# Design review: an antibody Fv against a Bacteroidota thioesterase family protein

The starting design is an antibody Fv whose heavy and light chains both rest on the target, a thioesterase family protein from Bacteroidota. All structures and changes in binding described here come from computational prediction, and none was measured at the bench.

Starting design: VH: QVQLVQSGAEVKKPGESVKVSCKASGYRFRKRDLHWVRQAPGQGLEWMGWIFALVDNTQYNEKFKGRVTITADKSTSTAYMELSSLRSEDTAVYYCARLKGVFKYWGQGTTVTVSS VL: DIQMTQSPSSLSASVGDRVTITCKASQNDDSHFAWYQQKPGKAPKLLISSADNLQSGVPSRFSGSGSGTDFTLTISSLQPEDFATYFCQQRDLDSYTFGQGTKVEIK

Target: MQRNRIQFTKPFQFEMQIPVRISDINYGGHVGNDSILSILHECRLNWLKQWNYTEMNAAGVGLIMADSAIQYRAEAFHGDILRAQLYVDEIGPMMFNIFYKLSAMRDAQPIDIVYARTCMVCFDYQQRTKTEIPVQLLEKLTK

This is the structural model for those sequences.
Amino acid sequence: MQRNRIQFTKPFQFEMQIPVRISDINYGGHVGNDSILSILHECRLNWLKQWNYTEMNAAGVGLIMADSAIQYRAEAFHGDILRAQLYVDEIGPMMFNIFYKLSAMRDAQPIDIVYARTCMVCFDYQQRTKTEIPVQLLEKLTK
Amino acid sequence: QVQLVQSGAEVKKPGESVKVSCKASGYRFRKRDLHWVRQAPGQGLEWMGWIFALVDNTQYNEKFKGRVTITADKSTSTAYMELSSLRSEDTAVYYCARLKGVFKYWGQGTTVTVSS
Amino acid sequence: DIQMTQSPSSLSASVGDRVTITCKASQNDDSHFAWYQQKPGKAPKLLISSADNLQSGVPSRFSGSGSGTDFTLTISSLQPEDFATYFCQQRDLDSYTFGQGTKVEIK
Repeated sequence: MQRNRIQFTKPFQFEMQIPVRISDINYGGHVGNDSILSILHECRLNWLKQWNYTEMNAAGVGLIMADSAIQYRAEAFHGDILRAQLYVDEIGPMMFNIFYKLSAMRDAQPIDIVYARTCMVCFDYQQRTKTEIPVQLLEKLTK
Repeated sequence: QVQLVQSGAEVKKPGESVKVSCKASGYRFRKRDLHWVRQAPGQGLEWMGWIFALVDNTQYNEKFKGRVTITADKSTSTAYMELSSLRSEDTAVYYCARLKGVFKYWGQGTTVTVSS
Repeated sequence: DIQMTQSPSSLSASVGDRVTITCKASQNDDSHFAWYQQKPGKAPKLLISSADNLQSGVPSRFSGSGSGTDFTLTISSLQPEDFATYFCQQRDLDSYTFGQGTKVEIK
């Protein structure tokens, strides 16, 4: 069975820093799985904001997440400042994948925390159906 | 207006390859996906794959993966479908089609006959 | 794999008859659903998109209905030019499945 590993094949197009909050911490004392999705979401929203896009309106369409894959490389703890990086690849007619890396600095050493991919689908909220990527959005995705 | 004009009919022997062209006009060919669909005599429609030329991406129906190659020439707004290792059951009419929500625009079809 | 089950596979009808063709999809929701007409030697022609959206230039005797997994094409009063094969199709992210077709023949 072929293992679907996340590999980064392109330069990251966007990055930001996201401090780990106490509300991100699970009972085991590290960042929980649902908090990882929220952190990725924050990164994606700020990436869209650079073009005044939202997930409700990116060049006239919505963006919904159809699936995600997350590989945990190391634990993150309260007090960490995560470097969140993303790029877009694997663009289809109605969807594209976003690839993410979350990393932290500990003792002046970079530590990879998470590798992730989310599948984003263009959605027409008026017709309530999946729709093709608008040309204006496509131009932003392909730089 | 959108037009998709395909190359002419082809007769092939088993084991050969066929390459069908589809010249597009009336829309931004590079910025949209183009699909290939085939129909064997007396049979239904069978999706083969798409190409999205701007991003150099393709998707193939698993049935044809390994035998089908879909390419595009952006300078001539022309897509190509090549099917290798032909068999008699590959005898069909091959269509290119443009997706706009659904398959609204179709080429005229290219008959490919595979006979010994 | 997404499956499309079209019924009946063929039917015989007279001019003026009401004809109903059904299509059942193996999966639900958020998909584009379409009906096509195909005459011998011609490419398919789109009749209905989004289950019930009649395309420009298609006669009003054609109508579509349904949601979820069950869809219907109706021809309210069959005309001579309507003798053809009809296909349903569901389109999702990576699925472009057609029904096997319904041949409508003159009785």

Residues are numbered sequentially along each chain, not by an antibody scheme.

Heavy W50, F52, V55 and N57 of CDR-H2 gather around the target's I91–P93 loop, while heavy L54 reaches target L138 on a helix. In CDR-H1, heavy K31 and R32 form salt bridges with target E139 and E132, respectively. Light H32 and D92 engage target K130, light R91 lies against target M94, and light L93 sits among neighbouring target side chains.

## CDR-L3 and the surface around target M95

The first design carries light L93P, replacing a leucine that touches target M94, M95, V121 and K130. Predicted binding is greatly reduced relative to the start. The complex has no reliable pose, so new contacts cannot be read. Proline has less reach than leucine and may also distort the loop.

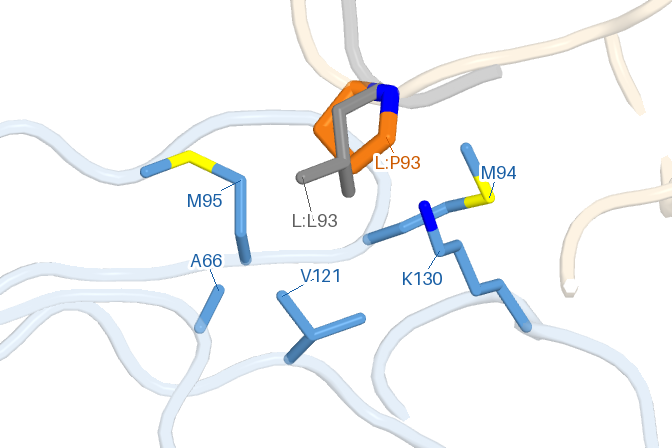
Light L93P with target A66, M94, M95, V121 and K130, showing the old side chain in gray, the new one in orange and target residues in blue. The close-ups each come from a single predicted structure, whose polar contacts are dashed; some don't hold up in repeat predictions, and the text doesn't count them.

Light L93D puts aspartate in place of the same leucine. It comes out far behind the start in the prediction, and its placement is uncertain. A short, charged side chain is probably a poor partner for methionine and valine.

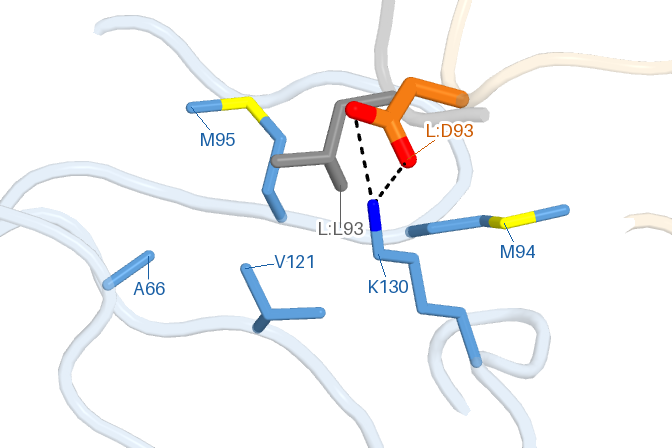
Light L93D beside target A66, M94, M95, V121 and K130.

Light L93E offers that patch a longer acid. This too is predicted to be strongly deleterious, with no dependable pose. Neither the extra length nor the nearby target K130 rescues the charge, and all three replacements suggest a need for leucine's nonpolar bulk.

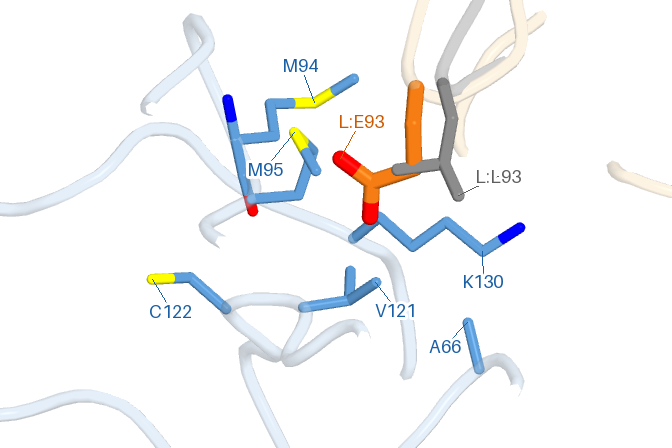
Light L93E, laid onto the earlier design's pose, with target A66, M94, M95, V121, C122 and K130.

Light Y96F removes the hydroxyl from a tyrosine that only grazes target P93. Predicted binding is essentially unchanged, and the start remains the running best. The phenylalanine makes no lasting target contact, so the hydroxyl appears to matter little.

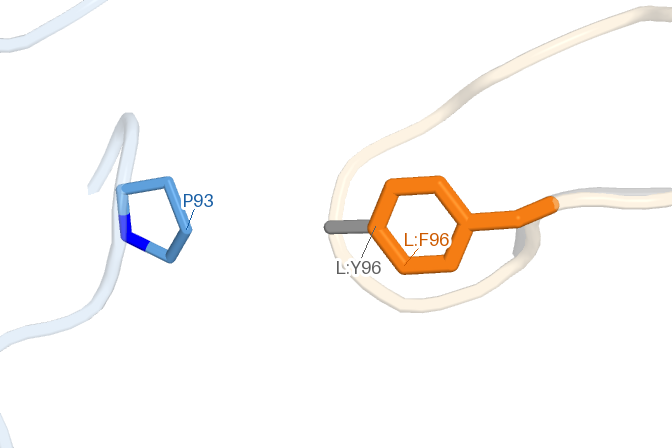
Light Y96F near target P93.

## The heavy chain around target P93 and E132

Heavy D33A replaces an aspartate that lies against target P93 and close to the like charge of target E132. Predicted binding is improved, and this design becomes the running best. Alanine keeps the P93 contact. Elsewhere, heavy K31 now meets target L138, light S50 hydrogen-bonds to target Q127, and light R91 bonds to the backbone of target K130. Relief of charge repulsion probably lets both chains settle more closely.

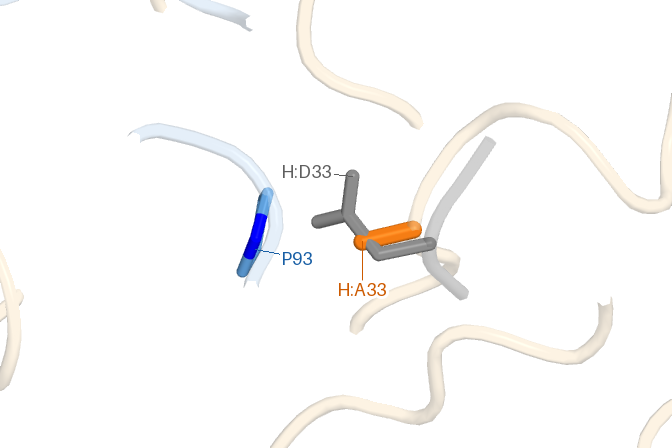
Heavy D33A beside target P93.

On that background, heavy L99R changes a CDR-H3 leucine that just brushes target E132. The design falls far behind in the prediction. No trustworthy pose emerges to explain why. Although arginine could in principle pair with the glutamate, there may be no room here for its length or charge.

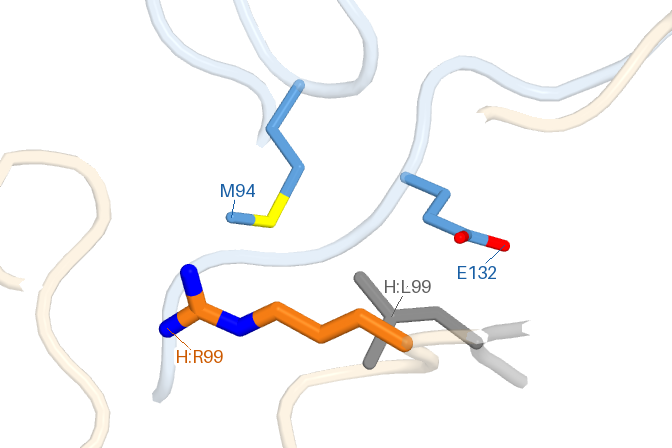
Heavy L99R with target M94 and E132.

Heavy F52L exchanges a ring that, in the running best, covers target I91, G92, P93 and L138. The replacement is predicted to be beneficial and is carried forward. Leucine touches only target I91 and G92, but heavy R28 and K31 gain contact with target V135, and heavy R98 forms a salt bridge with target E132. The bond from light S50 to target Q127 is lost. The smaller side chain may let the heavy chain shift into a better overall fit.

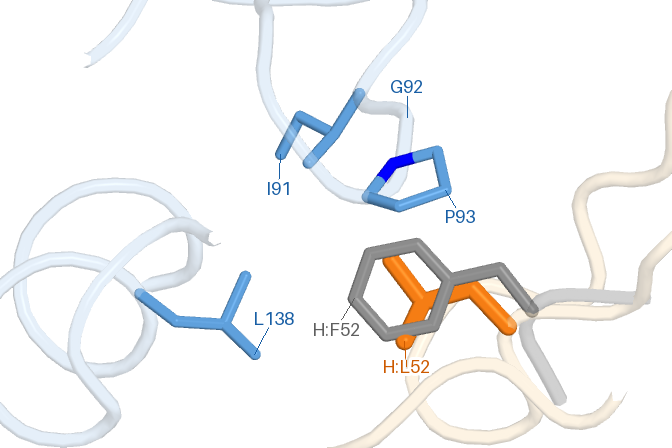
Heavy F52L with target I91, G92, P93 and L138.

Heavy W50R replaces the tryptophan lying on target G92 and P93. Predicted binding is sharply reduced, and the Fv cannot be placed with confidence. Glycine and proline offer a surface suited to a flat ring and no charge to complement arginine, which likely explains the loss.

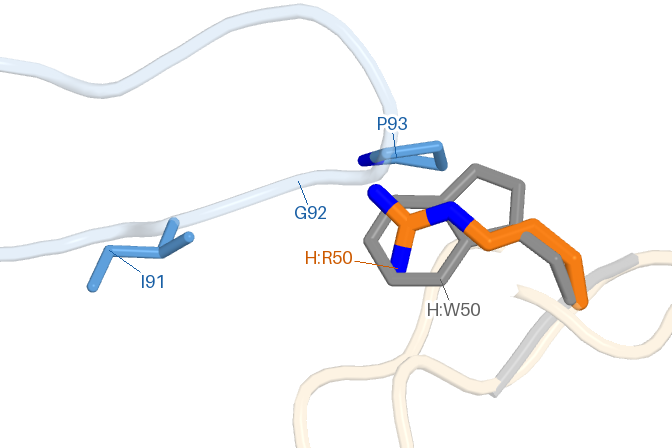
Heavy W50R, laid onto the earlier design's pose, with target I91, G92 and P93.

Heavy R32W changes an arginine that hydrogen-bonds to the backbone of target I133. This design comes out behind the running best in the prediction. Tryptophan rests against target E132 and V135, and the backbone of heavy G101 gains a hydrogen bond to target E132. However, the I133 bond disappears, as does the salt bridge from heavy R98. The added packing apparently does not repay those polar losses.

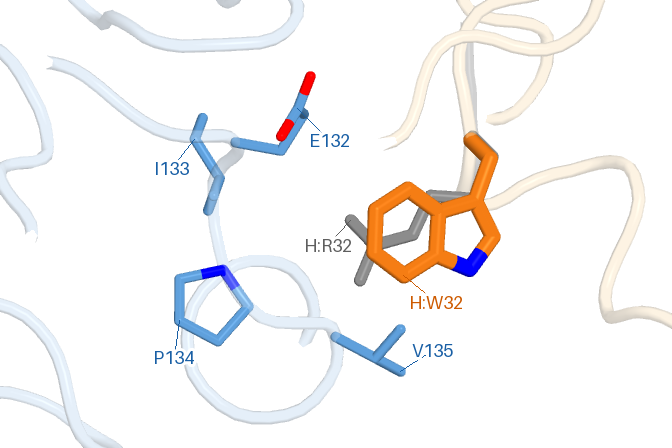
Heavy R32W among target E132, I133, P134 and V135.

Heavy N57D+L99M alters an asparagine bonded to the backbone of target I91 and a leucine that by now rests against target E132. The pair is predicted to be highly deleterious and leaves no reliable pose. Aspartate lacks asparagine's side-chain hydrogen-bond donor and would bring a negative charge near target E90. Methionine could also be responsible, since neither replacement is tested alone.

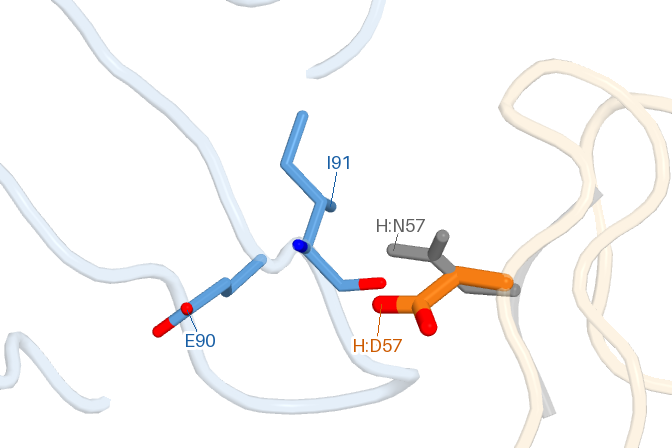
Heavy N57D beside target E90 and I91.

## CDR-H3 and the target's R128–E132 stretch

Heavy G101T+V102F enlarges two residues that have no persistent contact with the target. The design comes out ahead in the prediction, so both replacements join heavy D33A+F52L in the running best. Threonine meets target T129, while phenylalanine still has no regular target partner. Light S31 and H32 gain hydrogen bonds to the backbones of target R128 and K130, respectively, and heavy R32 settles against target E132. A fuller, less flexible CDR-H3 may help seat both chains, but the credit cannot be assigned to either replacement.

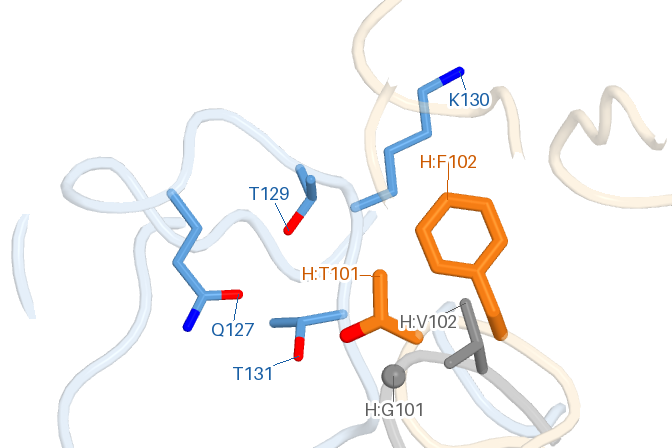
Heavy G101T+V102F with target Q127, T129, K130 and T131.

Heavy K100E reverses the charge of a lysine in marginal contact with target E132. Predicted binding is reduced, so lysine stays. The glutamate's contact is equally marginal. Light S31 gains packing and a backbone hydrogen bond with target T129, while heavy R32 loses its packing against target E132. Repulsion between the acids is a plausible cause, because charges act beyond direct contact.

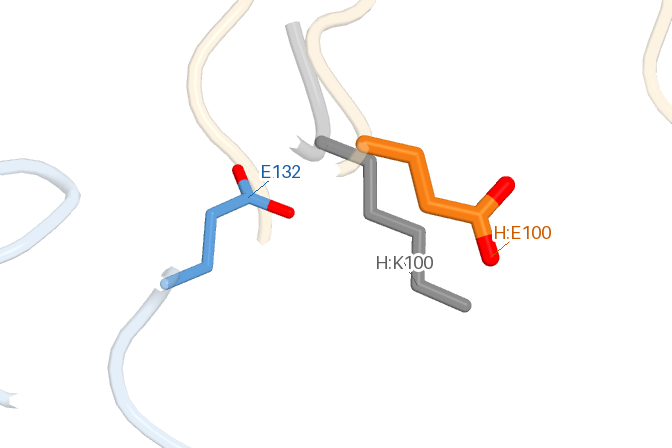
Heavy K100E near target E132.

## CDR-H1 and the target helix

Heavy K31Y replaces a lysine that lies along target V135 and L138 and forms a salt bridge with target E139. Predicted binding is improved, making this the running best. Tyrosine contacts all three residues and hydrogen-bonds to E139, although heavy L54 loses a contact with target T142. The ring probably covers the helix's nonpolar face better while still giving the glutamate a polar partner.

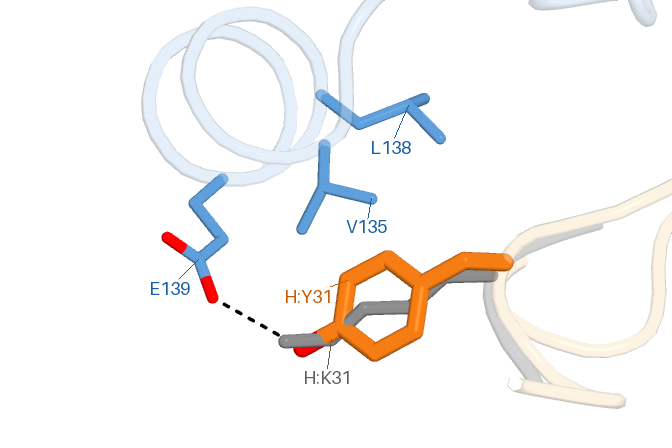
Heavy K31Y with target V135, L138 and E139.

## The light chain around target K130

Light H32Q+L93I changes a histidine that touches target T129 and K130 and bonds to the K130 backbone, along with a leucine now touching target V121 and K130. The pair is predicted to be roughly neutral and is not carried forward. Glutamine only skims target T129, isoleucine contacts target M95 and V121, and light S31 loses its bond to target R128. Isoleucine plausibly preserves the nonpolar packing that proline and the acids could not, though the two replacements may have offsetting effects.

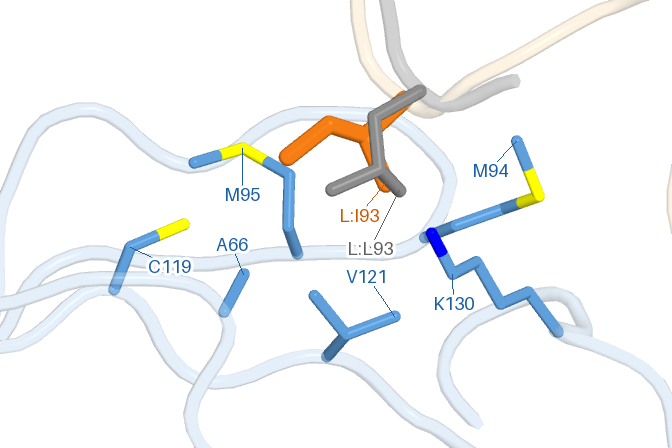
Light L93I with target A66, M94, M95, C119, V121 and K130.

## The whole interface

The best design overall carries heavy K31Y+D33A+F52L+G101T+V102F with the original light chain. It comes out far ahead of the start in the prediction, and its interface is modelled with confidence.

Final design: VH: QVQLVQSGAEVKKPGESVKVSCKASGYRFRYRALHWVRQAPGQGLEWMGWILALVDNTQYNEKFKGRVTITADKSTSTAYMELSSLRSEDTAVYYCARLKTFFKYWGQGTTVTVSS VL: DIQMTQSPSSLSASVGDRVTITCKASQNDDSHFAWYQQKPGKAPKLLISSADNLQSGVPSRFSGSGSGTDFTLTISSLQPEDFATYFCQQRDLDSYTFGQGTKVEIK

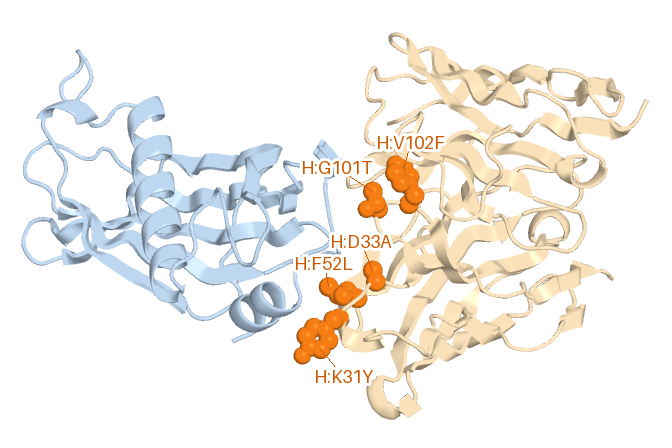
The whole final complex, with the target in pale blue, the binder in pale orange and the side chains that differ from the start as orange spheres.

At the target's I91–P93 loop, the predictions favor uncharged side chains of suitable size: tryptophan at heavy 50, leucine over phenylalanine at heavy 52, and alanine over aspartate at heavy 33. Heavy V55 adds packing and heavy N57 a hydrogen bond to the target backbone. On the helix, they favor tyrosine at heavy 31, which combines a broad ring with a hydrogen bond, alongside nonpolar heavy L54.

Around target E132, the preferred design keeps positive heavy R32, R98 and K100. The adjoining target strand is held by light S31, H32, R91 and D92 and by heavy T101, which is favored as a pair with heavy F102. Light 93 appears to need a branched, nonpolar side chain facing target V121.

The predictions argue against proline or acids at light 93, acids at heavy 33 or 100, tryptophan at heavy 32, arginine at heavy 50 or 99, and heavy N57D+L99M together. They favor a binder that covers the target's nonpolar patches, bonds to its exposed backbone and keeps negative charge away from target E132.